Side-chain swaps in a minibinder for a MaoC-like protein

The target is a MaoC-like domain-containing protein from the unclassified Parcubacteria group.

Target sequence: MLRPGDGTSYTVRITKAIIDSFTLMVGDENPIHYDPNDAQTAHVRAKLGITDAGAPGTLVTAFISRPLQRFGGKNTIVLGELGVLRFVKSIQAGDELTIRCIVEESLSSWRYRVAVLFKNQKGEDVVQPTYAIIFVF

Starting binder: MKKRYLRAVKELAEIEPEDDEEYRDIVAAAFVGYLIGSEGLSDEDKAEIAKELEKAAKKMRKKLKKKR

Folding the sequences together gives this model.
Amino acid sequence: MLRPGDGTSYTVRITKAIIDSFTLMVGDENPIHYDPNDAQTAHVRAKLGITDAGAPGTLVTAFISRPLQRFGGKNTIVLGELGVLRFVKSIQAGDELTIRCIVEESLSSWRYRVAVLFKNQKGEDVVQPTYAIIFVF
Amino acid sequence: MKKRYLRAVKELAEIEPEDDEEYRDIVAAAFVGYLIGSEGLSDEDKAEIAKELEKAAKKMRKKLKKKR
């Protein structure tokens, strides 16, 4: 039984290999992800502070399930809803991304609202704090 | 469109993870990228690509075990 304040987390070191695996499968060919010398993206790199491989914002969605599943123990965790993802800072190779999940309230005996936070190695939000609704069976 | 994804899976299989944690994160990123990128493909094509992704993940895992 989950209680308000219960938390899990997962920290991933974002590498070029991780970014490449994602962009390869998405089919995202934007040079900001792989070519620091590309002239067409140089101004974006400067604005966002990207010196190596910049990650697409959506990459963060690959790492949500791990900390959510850690609430389950022997129970099955099903993600029922994920709140809006508003990307407020860029991520690049060399960054560490920490996903924190904190139970906010029990909605029923098997449904819970969970805060979901994405922070970089400086403690800054890279996604505006959001939520998930999880089912515990 | 399927040919592009099968080519991407071949490139994925050549990645050499440094350790178990990176391997898991690479595979997670690849599967989510596949889910996003494969929208519009038939269910049959999606299933075929997913099977090839699993094979690529196993190849990367075997490479990691041999390093150790």

Every structure and outcome here is computed, not measured in an experiment.

1. Q: Binder Val32 rests against target Phe22 and Ala62. What does p.Val32Ala do? A: It outperforms the start in silico and becomes the running best. Alanine keeps both contacts, and binder Ala29 now reaches target Ile18. The smaller side chain probably lets the binder's second helix settle closer.

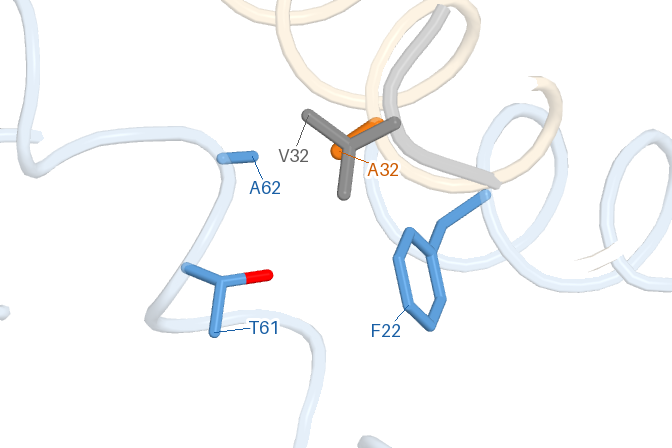
The p.Val32Ala swap, old side chain in gray and new in orange, with target Phe22, Thr61 and Ala62 in blue. Dashes in these pictures mark polar contacts in a single prediction; some don't hold up in repeat predictions, and the text doesn't count them.

2. Q: Next door, binder Gly33 grazes target Phe22, Met25 and Val26. How does p.Gly33Ala fare? A: It underperforms in silico and is dropped. The added methyl meets all three residues, but binder Ala29 loses target Ile18 and binder Ile36 loses target Val26, suggesting that it props the helix away.

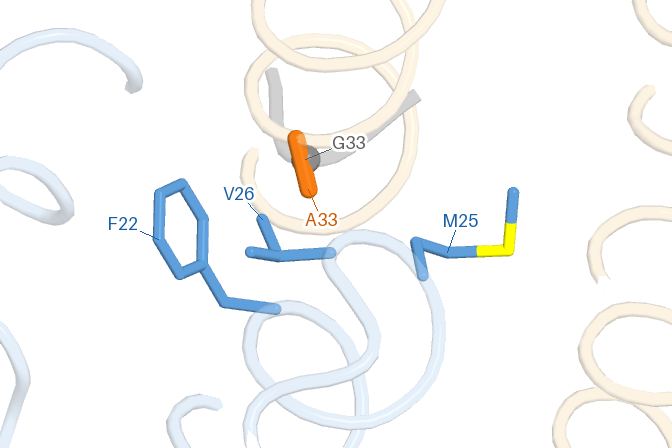
The p.Gly33Ala swap beside target Phe22, Met25 and Val26.

3. Q: Binder Ala29 touches target Ile18 and Phe22, while Gly33 skims target Phe22, Met25 and Val26. What about p.Ala29Phe with p.Gly33Gln? A: In silico, the pair underperforms by a wide margin. No reliable bound arrangement emerges. Crowding is plausible, though either swap could be responsible.

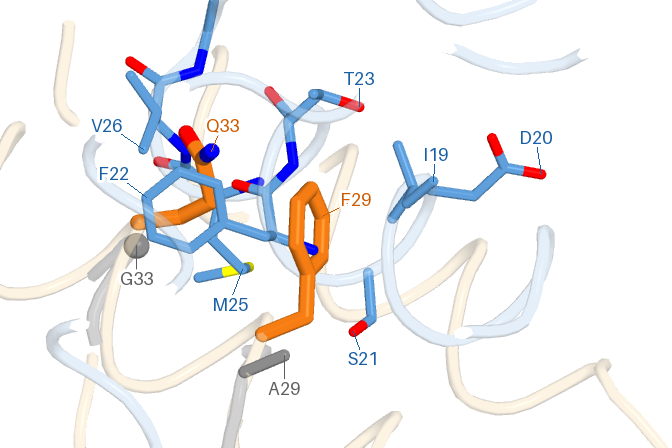
The p.Ala29Phe and p.Gly33Gln swaps overlaid on the earlier pose, near target Phe22, Met25 and Val26.

4. Q: Binder Arg24 sits near the like-charged target Arg66. Binder Asp25 forms a salt bridge with that arginine, hydrogen-bonds to target Tyr10 and touches target Val12, Ile18 and Phe63. What follows from p.Arg24Asp plus p.Asp25Asn? A: The variant outperforms the running best in silico, and both swaps stay. Asp24 only brushes target Arg66, while Asn25 hydrogen-bonds to target Tyr10 and Arg66. Relief of charge repulsion may help, as may the new bonding.

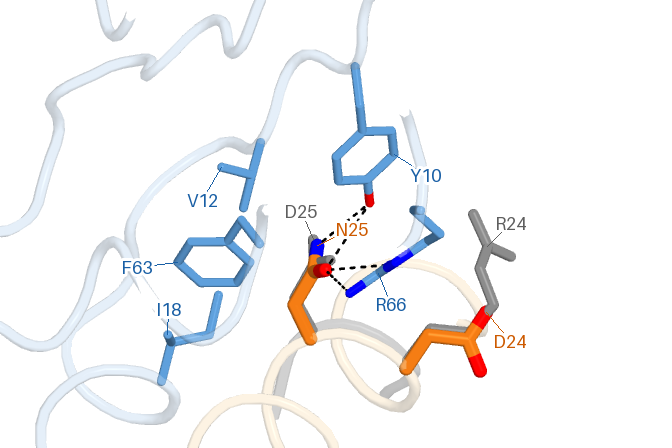
The p.Arg24Asp and p.Asp25Asn swaps with target Tyr10, Val12, Ile18, Phe63 and Arg66.

5. Q: Binder Gly33 still lies lightly against target Phe22, Met25 and Val26. What does p.Gly33Ala do in this background? A: Again it underperforms in silico. Alanine engages all three and contacts appear elsewhere, but binder Ala29 and Ala32 lose target Ile18 and Phe22, respectively. The gains apparently cannot offset that disturbed packing.

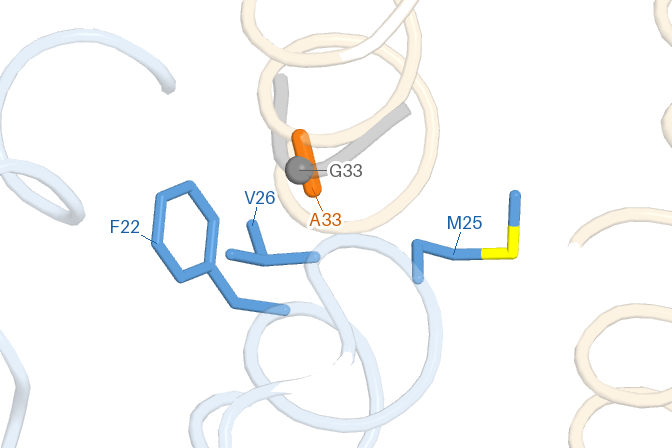
The p.Gly33Ala swap facing target Phe22, Met25 and Val26.

6. Q: Binder Asn25 hydrogen-bonds to target Tyr10 and Arg66. What if p.Asn25Asp accompanies p.Gly33Ala, at the glycine by target Phe22? A: This combination also underperforms the running best in silico. Asp25 keeps the bond to target Tyr10 but not Arg66, and the previous variant's packing losses recur. Ala33 alone could explain the result, so the aspartate's effect is unclear.

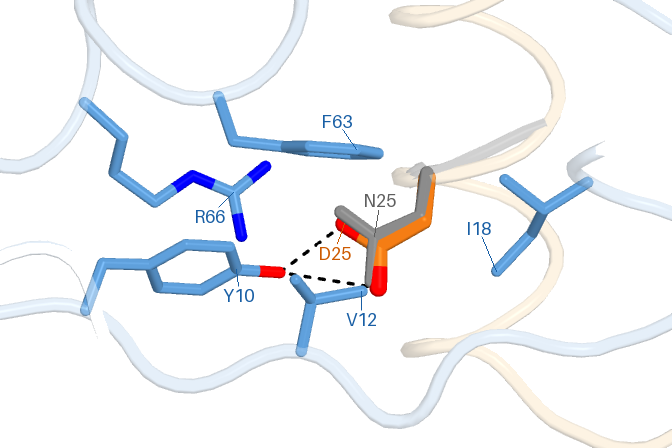
The p.Asn25Asp swap among target Tyr10, Val12, Ile18, Phe63 and Arg66.

7. Q: Binder Asn25 and Ala29 both contact target Ile18, with Asn25 also supplying its two hydrogen bonds. How do p.Asn25Met and p.Ala29Phe fare? A: They underperform heavily in silico, and the binder cannot be placed with confidence. Methionine cannot replace those bonds, and phenylalanine may be too large.

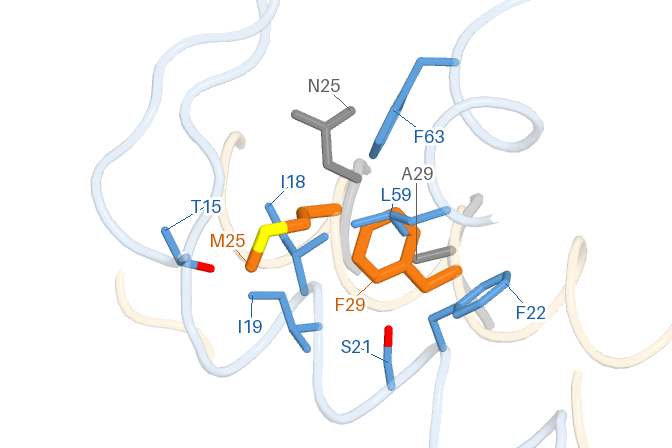
The p.Asn25Met and p.Ala29Phe swaps overlaid on the earlier pose, near target Ile18, Phe22 and Phe63.

8. Q: Binder Glu22 hydrogen-bonds to target Thr15 and leans on target Ile18. What happens with p.Glu22Leu? A: This single swap greatly underperforms in silico, leaving the binding mode uncertain. Leucine's side chain cannot hydrogen-bond, so the polar link to target Thr15 may be an important anchor.

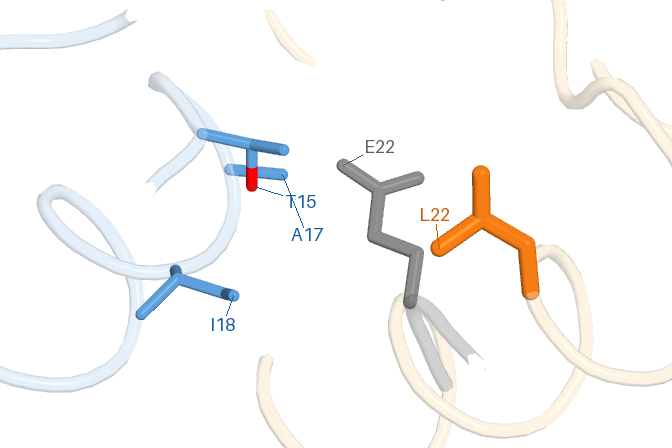
The p.Glu22Leu swap beside target Thr15, Ala17 and Ile18.

9. Q: Binder Asn25 links target Tyr10 and Arg66, and binder Ala28 just reaches target Ala62 and Arg66. What of p.Asn25Arg with p.Ala28Leu? A: The variant underperforms badly in silico and yields no trustworthy complex. Both swaps add bulk, and the new arginine could repel target Arg66.

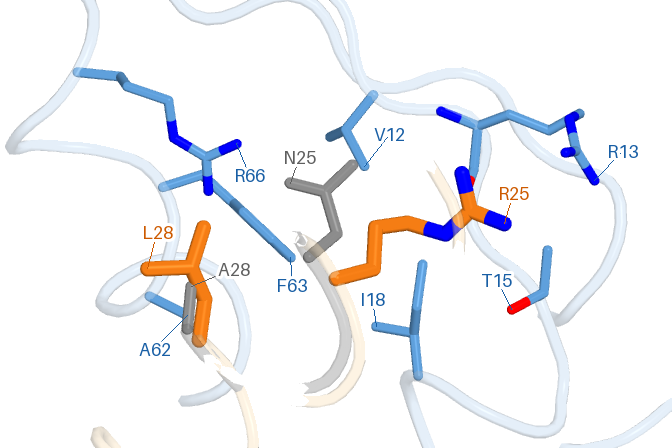
The p.Asn25Arg and p.Ala28Leu swaps overlaid on the earlier pose, near target Ala62, Phe63 and Arg66.

10. Q: Leu12, in the binder's first helix, touches target Ser21, while binder Ala29 meets target Ile18 and Phe22. What do p.Leu12Met and p.Ala29Phe give? A: Together they underperform severely in silico, without a dependable pose. Three variants with Phe29 now share this result, which points to limited room there, although that swap is never tested alone.

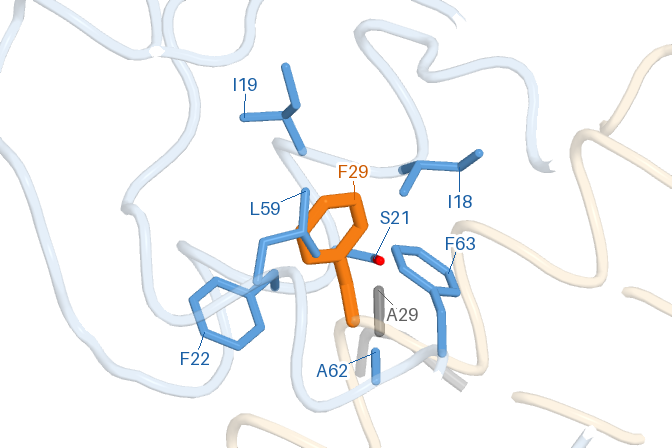
The p.Ala29Phe swap overlaid on the earlier pose, near target Ile18, Phe22 and Phe63.

11. Q: Ile15, in a binder loop, lies against target Ser21. How does p.Ile15Lys compare? A: It underperforms sharply in silico. Lysine trades that contact for a salt bridge with target Asp20, and binder Glu22 loses target Ile18. A charge pair, probably exposed to water, may be poor compensation for the lost packing.

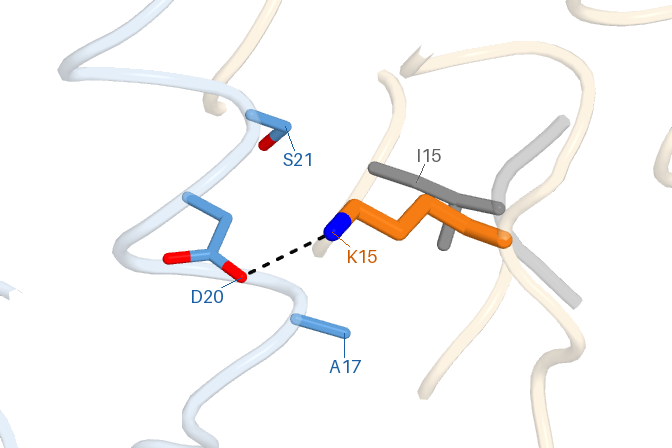
The p.Ile15Lys swap with target Ala17, Asp20 and Ser21.

12. Q: Binder Ala30 makes glancing contact with target Ser21, Phe22 and Met25. What comes of p.Ala30Lys? A: In silico it underperforms by a long way, and no convincing placement is found. A long, charged side chain likely fits poorly against this largely nonpolar patch.

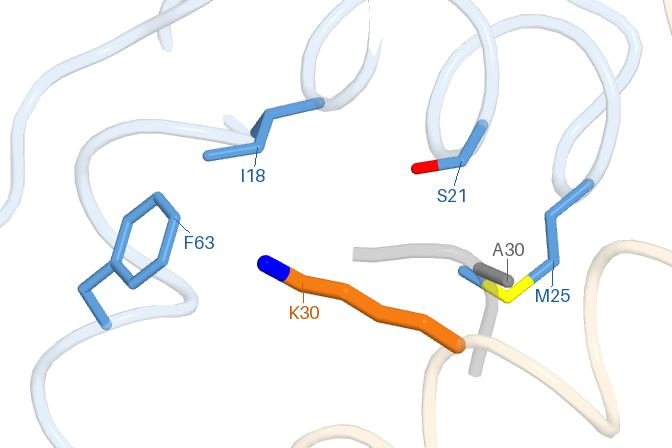
The p.Ala30Lys swap near target Ile18, Ser21, Met25 and Phe63.

13. Q: Binder Leu12 contacts target Ser21. What does its isomer do in p.Leu12Ile? A: The variant outperforms in silico and takes over as the running best. Ile12 keeps target Ser21 and adds target Leu24 and Met25, although binder Ile15 loses its contact with that serine. Branching nearer the backbone seems to suit this face of the target helix.

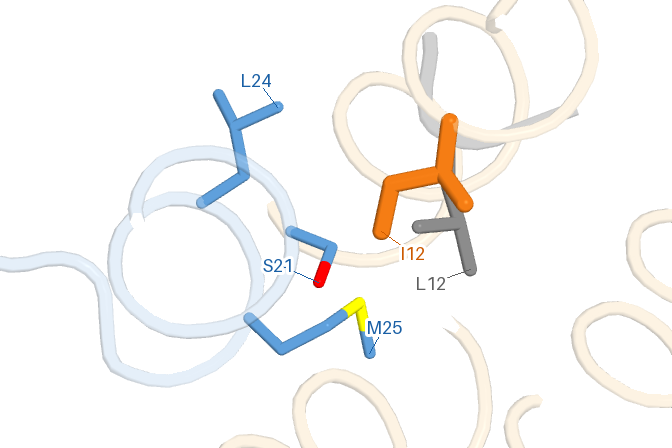
The p.Leu12Ile swap beside target Ser21, Leu24 and Met25.

14. Q: Binder Glu22 hydrogen-bonds to target Thr15. Binder Ile26 touches target Ala17 and Ile18 and has a backbone hydrogen bond to target Ser21. What about p.Glu22Ile with p.Ile26Leu? A: The pair strongly underperforms in silico, with its position on the target unresolved. As in variant 8, losing the glutamate may be enough, so Leu26 cannot be judged separately.

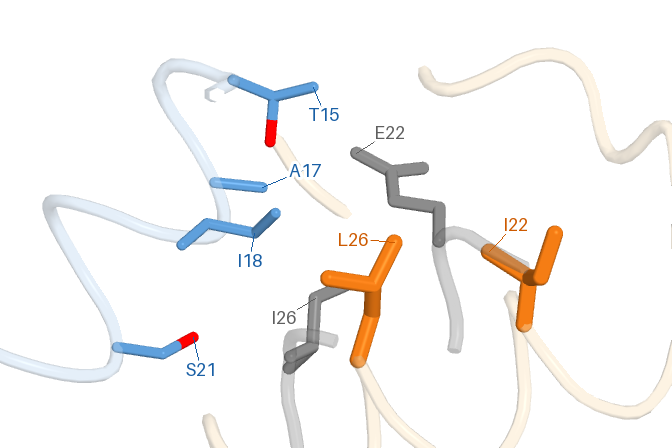
The p.Glu22Ile and p.Ile26Leu swaps with target Thr15, Ala17, Ile18 and Ser21.

15. Q: Binder Tyr5 rests on target Met25, and the binder's terminal Arg68 has no lasting target contact. How do p.Tyr5Leu and p.Arg68Gln fare? A: They outperform the running best in silico and are both kept. Leu5 still touches target Met25, binder Ala8 joins it, and binder Arg4 hydrogen-bonds to that methionine's backbone. Binder Asn25 also gains packing against target Tyr10. The smaller leucine may let the first helix nestle in, though neither swap is isolated.

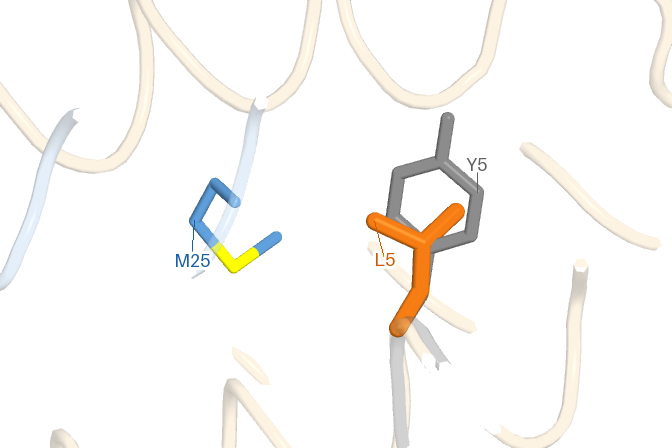
The p.Tyr5Leu swap beside target Met25.

16. Q: Binder Glu11 lies along target Leu24. What does p.Glu11Gln change? A: It roughly ties in silico, so the running best keeps glutamate. Glutamine makes the same contact, suggesting that charge matters little here.

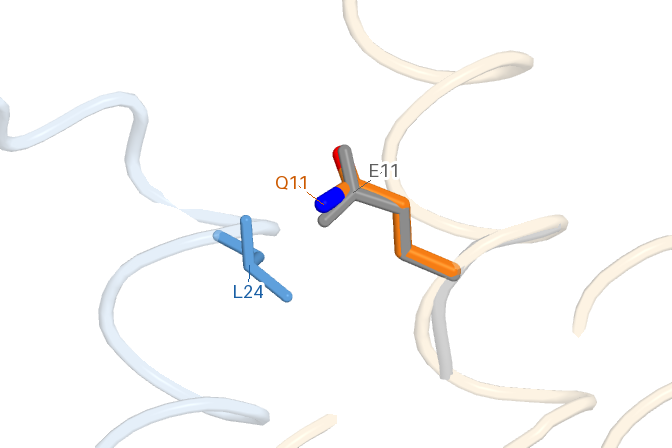
The p.Glu11Gln swap beside target Leu24.

17. Q: Binder Asp24 is at the edge of contact with target Arg66. What is the effect of p.Asp24Pro? A: It underperforms markedly in silico, and no credible complex is predicted. So faint a contact hardly explains this. More likely, proline, which lacks a backbone amide hydrogen, disrupts the second helix.

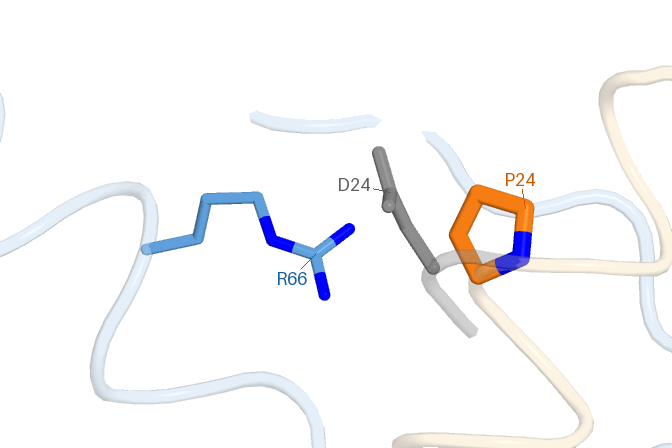
The p.Asp24Pro swap overlaid on the earlier pose, near target Arg66.

The overall best is variant 15, which far outperforms the start in silico and has a confidently predicted interface. It carries p.Tyr5Leu, p.Leu12Ile, p.Arg24Asp, p.Asp25Asn, p.Val32Ala and p.Arg68Gln.

Final binder: MKKRLLRAVKEIAEIEPEDDEEYDNIVAAAFAGYLIGSEGLSDEDKAEIAKELEKAAKKMRKKLKKKQ

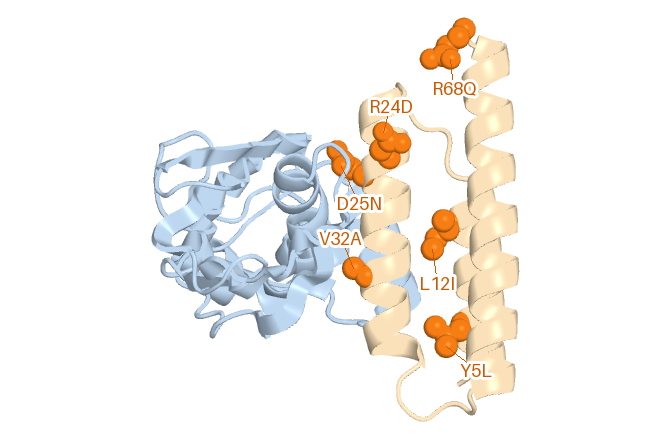
The final complex, with the target pale blue, the binder pale orange and side chains changed from the start as orange spheres.

For this target, the predictions favor nonpolar cover over its Leu24 and Met25. The binder supplies this through Leu5, Ala8, Val9 and Ile12, backed by Tyr34 and Leu53, while its Arg4 bonds to the target backbone. Along target Ile18 and Phe22, they favor small residues, with alanine at binder positions 29, 30 and 32 and glycine at 33, flanked by Ile26 and Ile36.

The favored polar contacts are binder Glu22 with target Thr15 and binder Asn25 with target Tyr10 and Arg66, alongside aspartate in place of arginine at binder position 24. The predictions argue against a nonpolar residue at binder position 22, lysine at 15 or 30, proline at 24, even one extra methyl at 33, and probably bulk at 29 or positive charge near target Arg66.